Biochemist: The target is a bacterial cysteine-rich CPCC protein: MIKDRIACPCCGFLTLESYGHFDLCEVCFWEDDLLQRVQPDYGGGANVPCLNEARENFRAFGACEREALECVRPPIPEEKGFA

The starting antibody Fv, numbered sequentially along each chain, is: VH: DVQLQESGPSLVKPSQTLSLTCSVTGDPRRVPQASWIRKFPGNRLEYMGYVNWLGSATYNPSLKSRISITRDTSKNQYYLDLNSVTTEDTATYYCANINGAYWGQGTLVTVSA VL: DIVLTQSPATLSVTPGNSVSLSCRASQSVSKRLHWYQQKSHESPRLLIKAAKMRMSGIPSRFSGSGSGTDFTLSINSVETEDFGMYFCQQSYSGLLTFGGGTKLEIK

Computed backbone of the complex, before any changes:
């Protein structure tokens, strides 16, 4: 059971177990690369887009990058917080 | 444009230290962290370890007693040292960036008396 | 350690036919399973990350599926350029590991 889920840096939903271990957000398909998290304009890490670009992509079309569009899913209620 | 290239000896004697260099050219800012991977005869791949952008290294536990991975940011180079080699260390050695998008061409190192 | 077992070790196929390559993990790796191709005299090439996300520039005949312990790389209508080695790699545990590989060869 995943307790204490933390927010994905890209989409903001509570999908990650911990930071800095390349944990995958299933909602937006962002991998939590510590370098890209601390340097949000750095592209070409675990994710091709930088974090700032990935955030814009998620807002625009629902994934961190277009290659992930068929891989993502909507957040579940637990990932939205205690709604 | 990013290029990685391994260099070093192609022949090393048993009990010696294997030392390889990975040189990054083109846009070295795209490779702030690097990994070493080797491919044995028979096509088996082994992840050896990596060094992050702060210079901290993580190693395969099976190699931890005899491996060192370091970097020199002023030269845009990464280094692999593998101590006390045996013929079982004969392999093609690759450097790569952390996400696997850029690889060197590989260098064959033979360990033989 | 997480062991990745790839099967079969060798697949002989006539171009135009479809194949599936298996990768089985000794414990769950969730979706953190990646597929690499290595052709003769070339470096490995990342095809698919995170079980099913095809990298930019990879032909649509390649697809990945699976989660947890059982993963499949499918190649629909194999082309002559596809022959070579295929490796799975997991990134779930702190130590990254590769599978033993599947050799795809012409029949």

Structural biologist: All structures and binding effects here are predictions, not experimental findings.

Biochemist: What does heavy Val31Phe do in CDR-H1?

Structural biologist: Computed binding is about unchanged. Valine only grazes target Tyr42, while phenylalanine makes a backbone hydrogen bond to it. The loop also gains contact with target Gly43, but heavy Pro32 loses target Leu35 and Tyr42, so the changes may cancel.

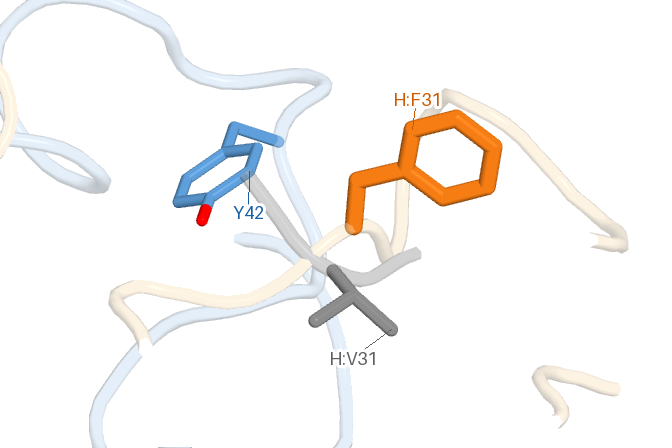
Heavy Val31Phe near target Tyr42, with the old binder laid onto the new pose, the old side chain gray, the new one orange and target residues blue. In every panel, a dashed line is a polar contact in that particular model; the text follows the consensus of the predictions, so the two can differ.

Biochemist: And next door, heavy Arg30Lys?

Structural biologist: It ranks about the same. Both positive side chains merely brush target Tyr42 and Gly44, so little seems to depend on the choice.

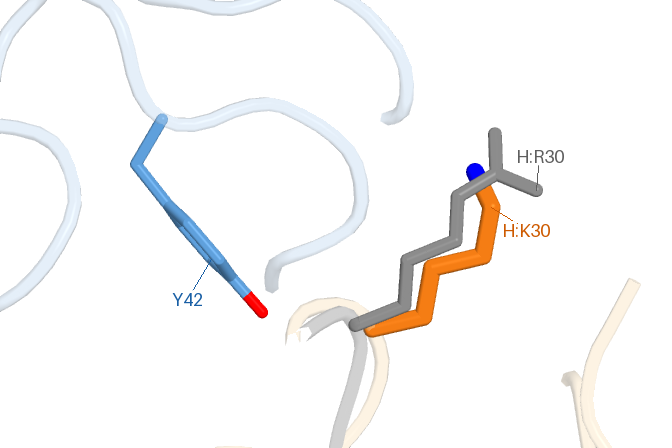
Heavy Arg30Lys beside target Tyr42.

Biochemist: What about light Lys31Leu, in CDR-L1?

Structural biologist: That is a predicted gain, and it becomes the best design so far. Lysine forms a salt bridge with target Glu26. Leucine gives that up but still touches Glu26 and adds target Leu24 and Phe29. Covering those hydrophobic residues apparently outweighs the charge pair, even though heavy Gln33 loses target Leu35.

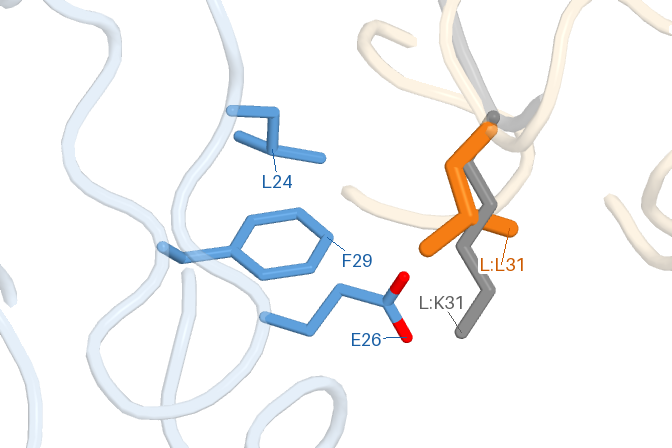
Light Lys31Leu with target Leu24, Glu26 and Phe29.

Biochemist: Suppose that position then takes light Leu31Phe.

Structural biologist: Computed binding goes down. The ring keeps target Leu24 and Glu26 but loses Phe29. A flat, rigid side chain probably fits this patch less well than branched leucine.

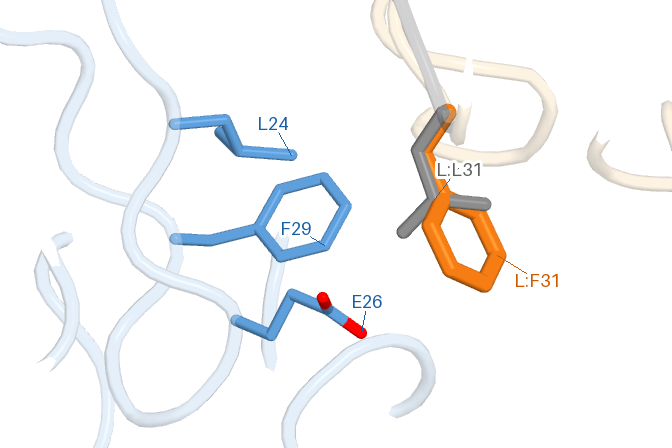
Light Leu31Phe with target Leu24, Glu26 and Phe29.

Biochemist: How does light Met53Asn fare in CDR-L2?

Structural biologist: It ranks far worse. Methionine lies against target Phe29, Glu67, Ala68 and Cys71, whereas the shorter, polar asparagine reaches only Phe29 and Ala68. Light Lys52 also loses its hold on target Phe29 and Cys71. New hydrogen bonds elsewhere don't compensate, suggesting this surface needs a long nonpolar side chain.

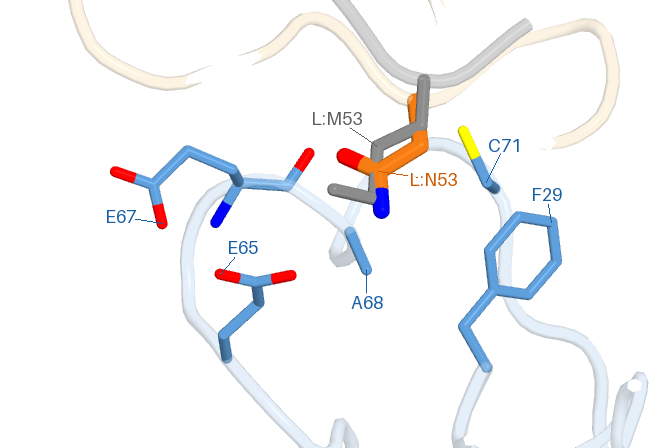
Light Met53Asn among target Phe29, Glu67, Ala68 and Cys71.

Biochemist: Back in CDR-L1, what happens with light Arg32Trp?

Structural biologist: There is a large predicted loss. Arginine hydrogen-bonds to the backbone of target His21 and Phe22. Tryptophan rests against target Asp23 and Leu24 instead, and that packing seems a poor substitute for those bonds and a positive charge near the aspartate.

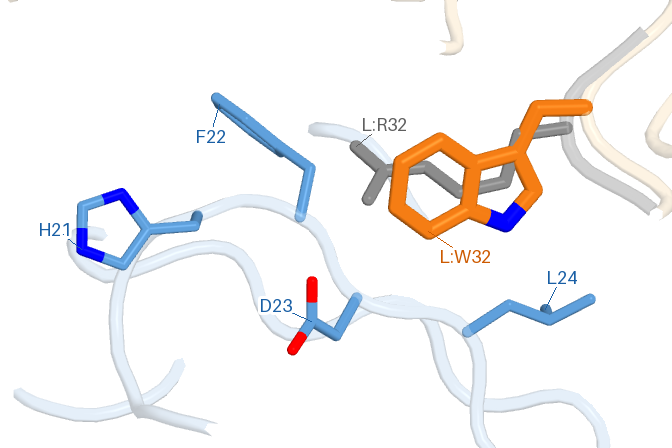
Light Arg32Trp with target His21, Phe22, Asp23 and Leu24.

Biochemist: Take heavy Pro32Asp, in CDR-H1.

Structural biologist: The prediction is roughly level, so proline stays. Proline touches target Leu35 and Tyr42. Aspartate keeps Tyr42 and adds a backbone hydrogen bond to it, but leaves Leu35, which heavy Gln33 picks up. It looks like an even trade.

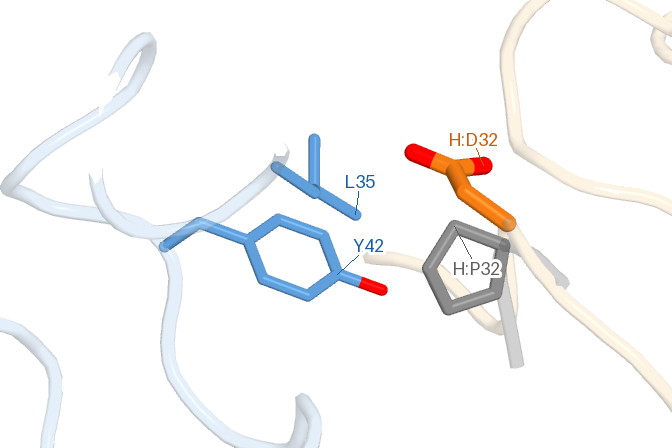
Heavy Pro32Asp with target Leu35 and Tyr42.

Biochemist: What does light Lys49Arg do in the framework?

Structural biologist: The mutant is inferior by the score. Lysine makes both a salt bridge with target Glu31 and a hydrogen bond to the backbone of target Ala46. Arginine keeps only the salt bridge, so the site appears to need lysine's geometry as well as its charge.

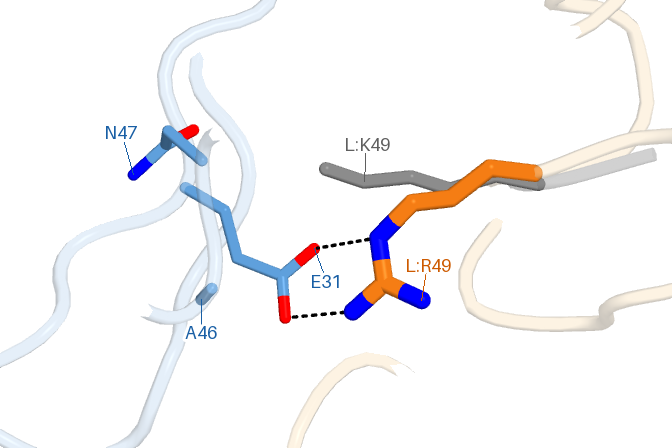
Light Lys49Arg near target Glu31 and Ala46.

Biochemist: And light Lys49Tyr?

Structural biologist: Computed binding drops sharply. The complex can't be placed reliably, so I can't describe the tyrosine's contacts. Removing the charge that pairs with target Glu31 and adding a bulky ring is a plausible cause.

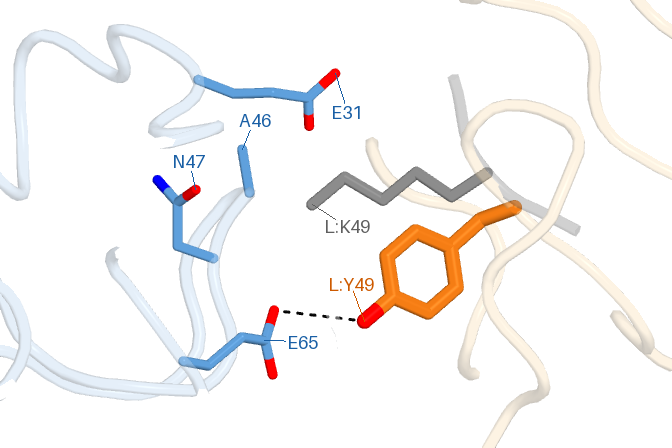
Light Lys49Tyr with target Glu31, Ala46 and Asn47.

Biochemist: In CDR-H3, how about heavy Asn99Asp?

Structural biologist: It comes out behind in the prediction. Contact with target Ala46 survives, but the hydrogen bond to the backbone of target Gly45 disappears. Asparagine's amide can donate a hydrogen bond and aspartate's carboxylate cannot, which likely explains the difference.

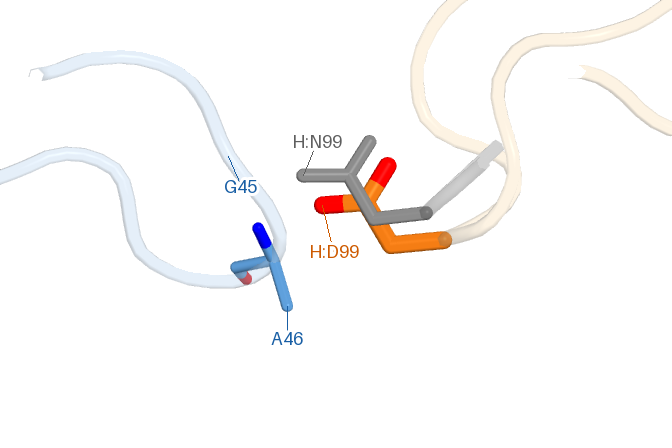
Heavy Asn99Asp beside target Gly45 and Ala46.

Biochemist: What is the effect of heavy Trp53Ile, in CDR-H2?

Structural biologist: It ranks worse. Both residues touch target Leu35, so the contacts don't explain it. Isoleucine may simply cover less of that helix.

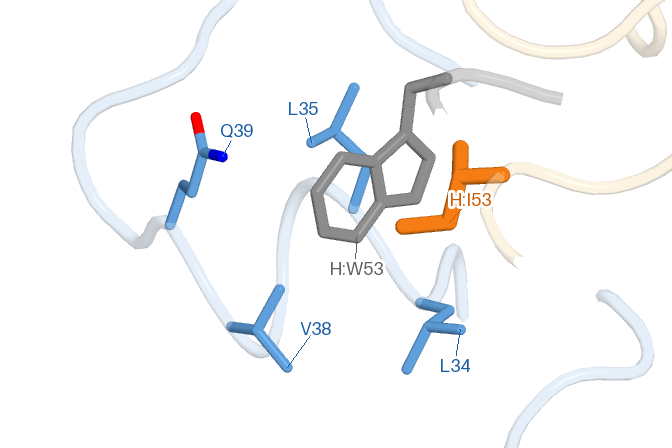
Heavy Trp53Ile facing target Leu34, Leu35 and Val38.

Biochemist: Returning to CDR-H1, what about heavy Val31Tyr?

Structural biologist: That is a predicted loss. Like valine, tyrosine only skims target Tyr42. Heavy Arg29 loses a backbone hydrogen bond to Tyr42, but contacts form elsewhere, and phenylalanine is tolerated here, so the cause is unclear.

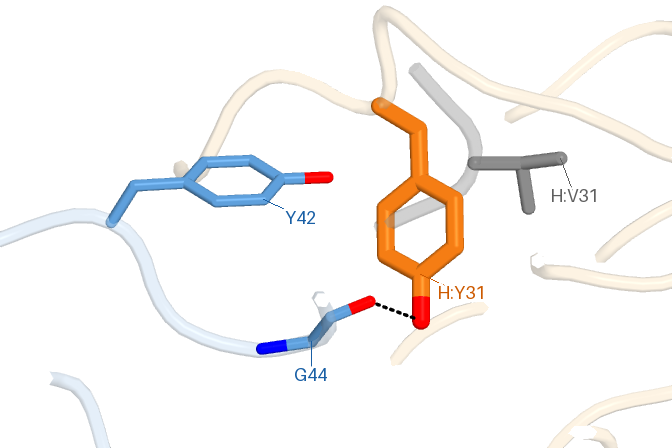
Heavy Val31Tyr near target Tyr42 and Gly44.

Biochemist: And heavy Asn99Leu?

Structural biologist: Computed binding falls. Leucine keeps target Ala46 and adds Phe22 but, like aspartate, lacks the hydrogen bond to Gly45. Light Lys49 also loses its salt bridge, and light Leu31 loses target Phe29. Both replacements for this asparagine point to its hydrogen bond mattering.

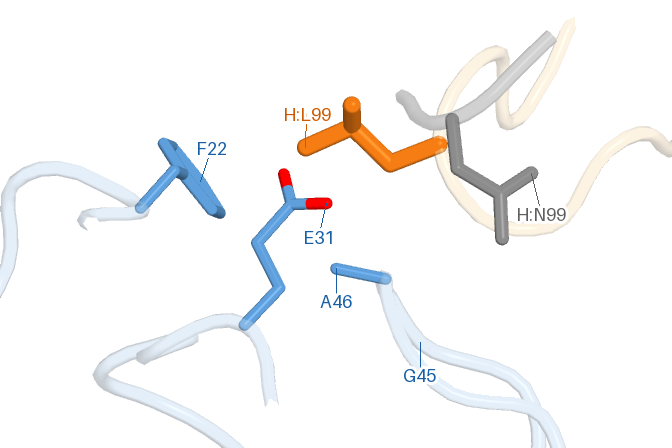
Heavy Asn99Leu with target Phe22, Glu31, Gly45 and Ala46.

Biochemist: Where does light Leu31Tyr land?

Structural biologist: Far behind in the prediction. Like phenylalanine, it keeps target Leu24 and Glu26 and loses Phe29. The hydroxyl might add crowding, though the contacts don't show why this loss is larger.

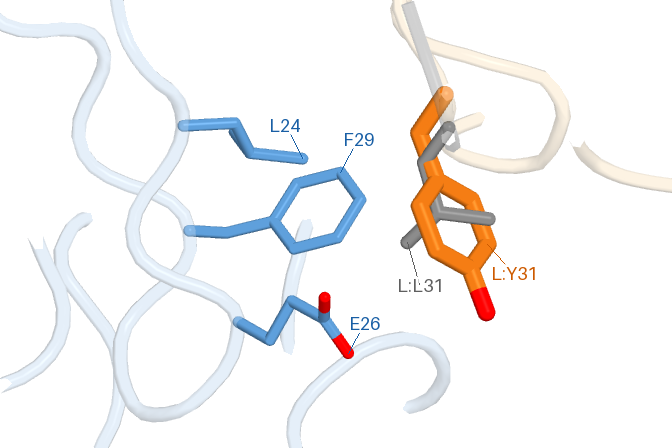
Light Leu31Tyr with target Leu24, Glu26 and Phe29.

Biochemist: What happens with heavy Pro32Arg?

Structural biologist: Computed binding goes up, making this mutant the best design so far. Arginine keeps proline's contacts with target Leu35 and Tyr42, and adds a hydrogen bond to Gln39 and a backbone one to Tyr42. Heavy Arg30, Gln33 and Ile98 gain contacts too. Aspartate makes the backbone bond without benefit, so arginine's advantage probably lies in reaching Gln39 while still covering Leu35.

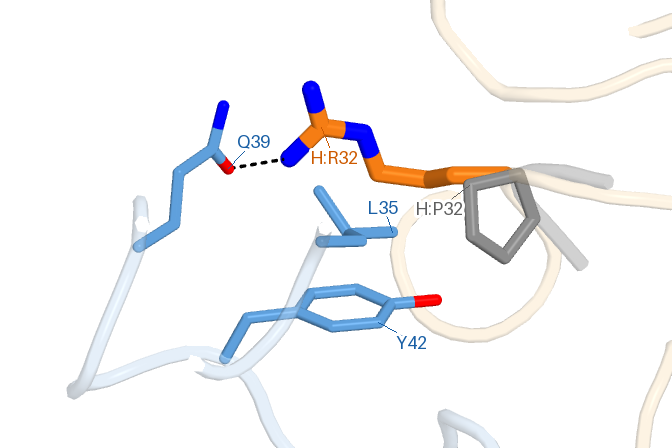
Heavy Pro32Arg with target Leu35, Gln39 and Tyr42.

Biochemist: On that background, how does heavy Trp53Phe compare?

Structural biologist: It is essentially tied by the score, and tryptophan stays. Phenylalanine keeps tryptophan's contacts with target Leu34 and Leu35 and adds Val38. Given the isoleucine result, an aromatic face seems to suit this helix.

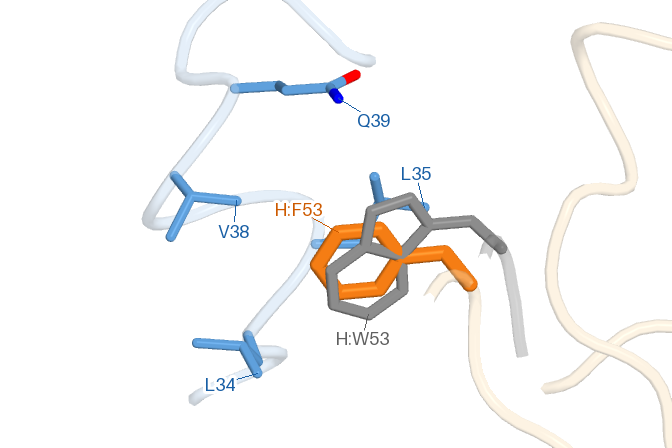
Heavy Trp53Phe facing target Leu34, Leu35 and Val38.

Biochemist: What about light Arg32Tyr?

Structural biologist: It ranks much worse. In this design, arginine bonds to the backbone of target His21 and forms a salt bridge with Asp23. Tyrosine finds no lasting contact, the pose shifts, and heavy Arg32, heavy Ile98 and light Leu31 each lose an interaction. Together with the tryptophan mutant, that suggests light Arg32 is an anchor.

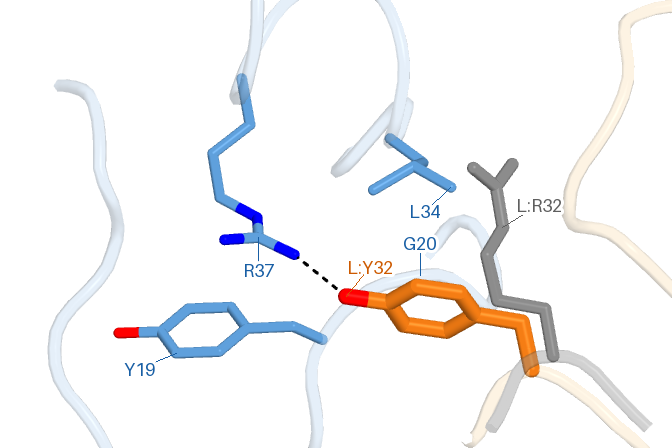
Light Arg32Tyr with target Tyr19, Gly20, Leu34 and Arg37, the old binder laid onto the new pose.

Biochemist: And light Ser30Asn, in the same loop?

Structural biologist: Computed binding hardly moves, so serine stays. It has only a glancing contact with target Glu26, and asparagine has no consistent partner, as expected at an interface's edge.

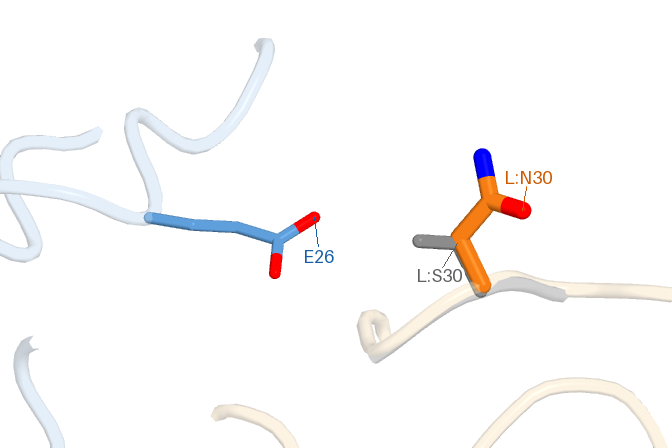
Light Ser30Asn near target Glu26.

Biochemist: Which design is best overall?

Structural biologist: The one carrying light Lys31Leu and heavy Pro32Arg. It ranks far better than the start, and its interface is predicted with confidence.

Its sequence is: VH: DVQLQESGPSLVKPSQTLSLTCSVTGDPRRVRQASWIRKFPGNRLEYMGYVNWLGSATYNPSLKSRISITRDTSKNQYYLDLNSVTTEDTATYYCANINGAYWGQGTLVTVSA VL: DIVLTQSPATLSVTPGNSVSLSCRASQSVSLRLHWYQQKSHESPRLLIKAAKMRMSGIPSRFSGSGSGTDFTLSINSVETEDFGMYFCQQSYSGLLTFGGGTKLEIK

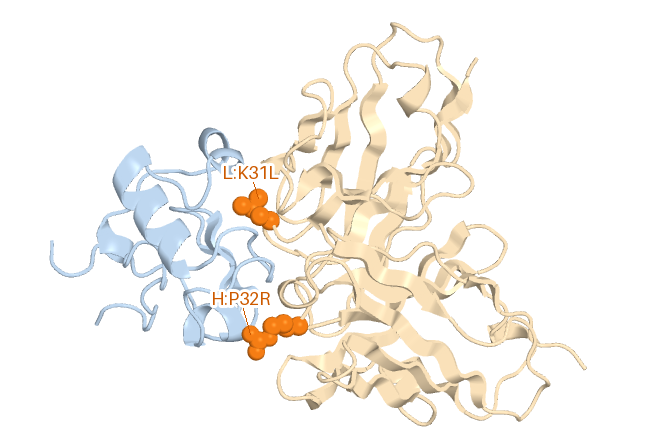
The final complex, with the target pale blue, the binder pale orange and side chains that differ from the start as orange spheres.

Biochemist: So what does this target want from a binder?

Structural biologist: The predictions favor nonpolar side chains around target Phe29: branched leucine at light 31 and long methionine at light 53. Target Leu34 and Leu35 suit an aromatic at heavy 53, and arginine at heavy 32 spans Leu35, Gln39 and Tyr42.

They also favor three precise polar anchors: light Arg32 for target Asp23 and the His21 backbone, light Lys49 for target Glu31 and the Ala46 backbone, and heavy Asn99 for the target Gly45 backbone.

They argue against aromatics at light 31, 32 or 49, a short polar residue at light 53, and replacements that sacrifice an anchor's backbone hydrogen bond, even when the charge is kept. Position 30 on either chain tolerates the conservative replacement tried, while heavy 31 offers no predicted gain and disfavors tyrosine.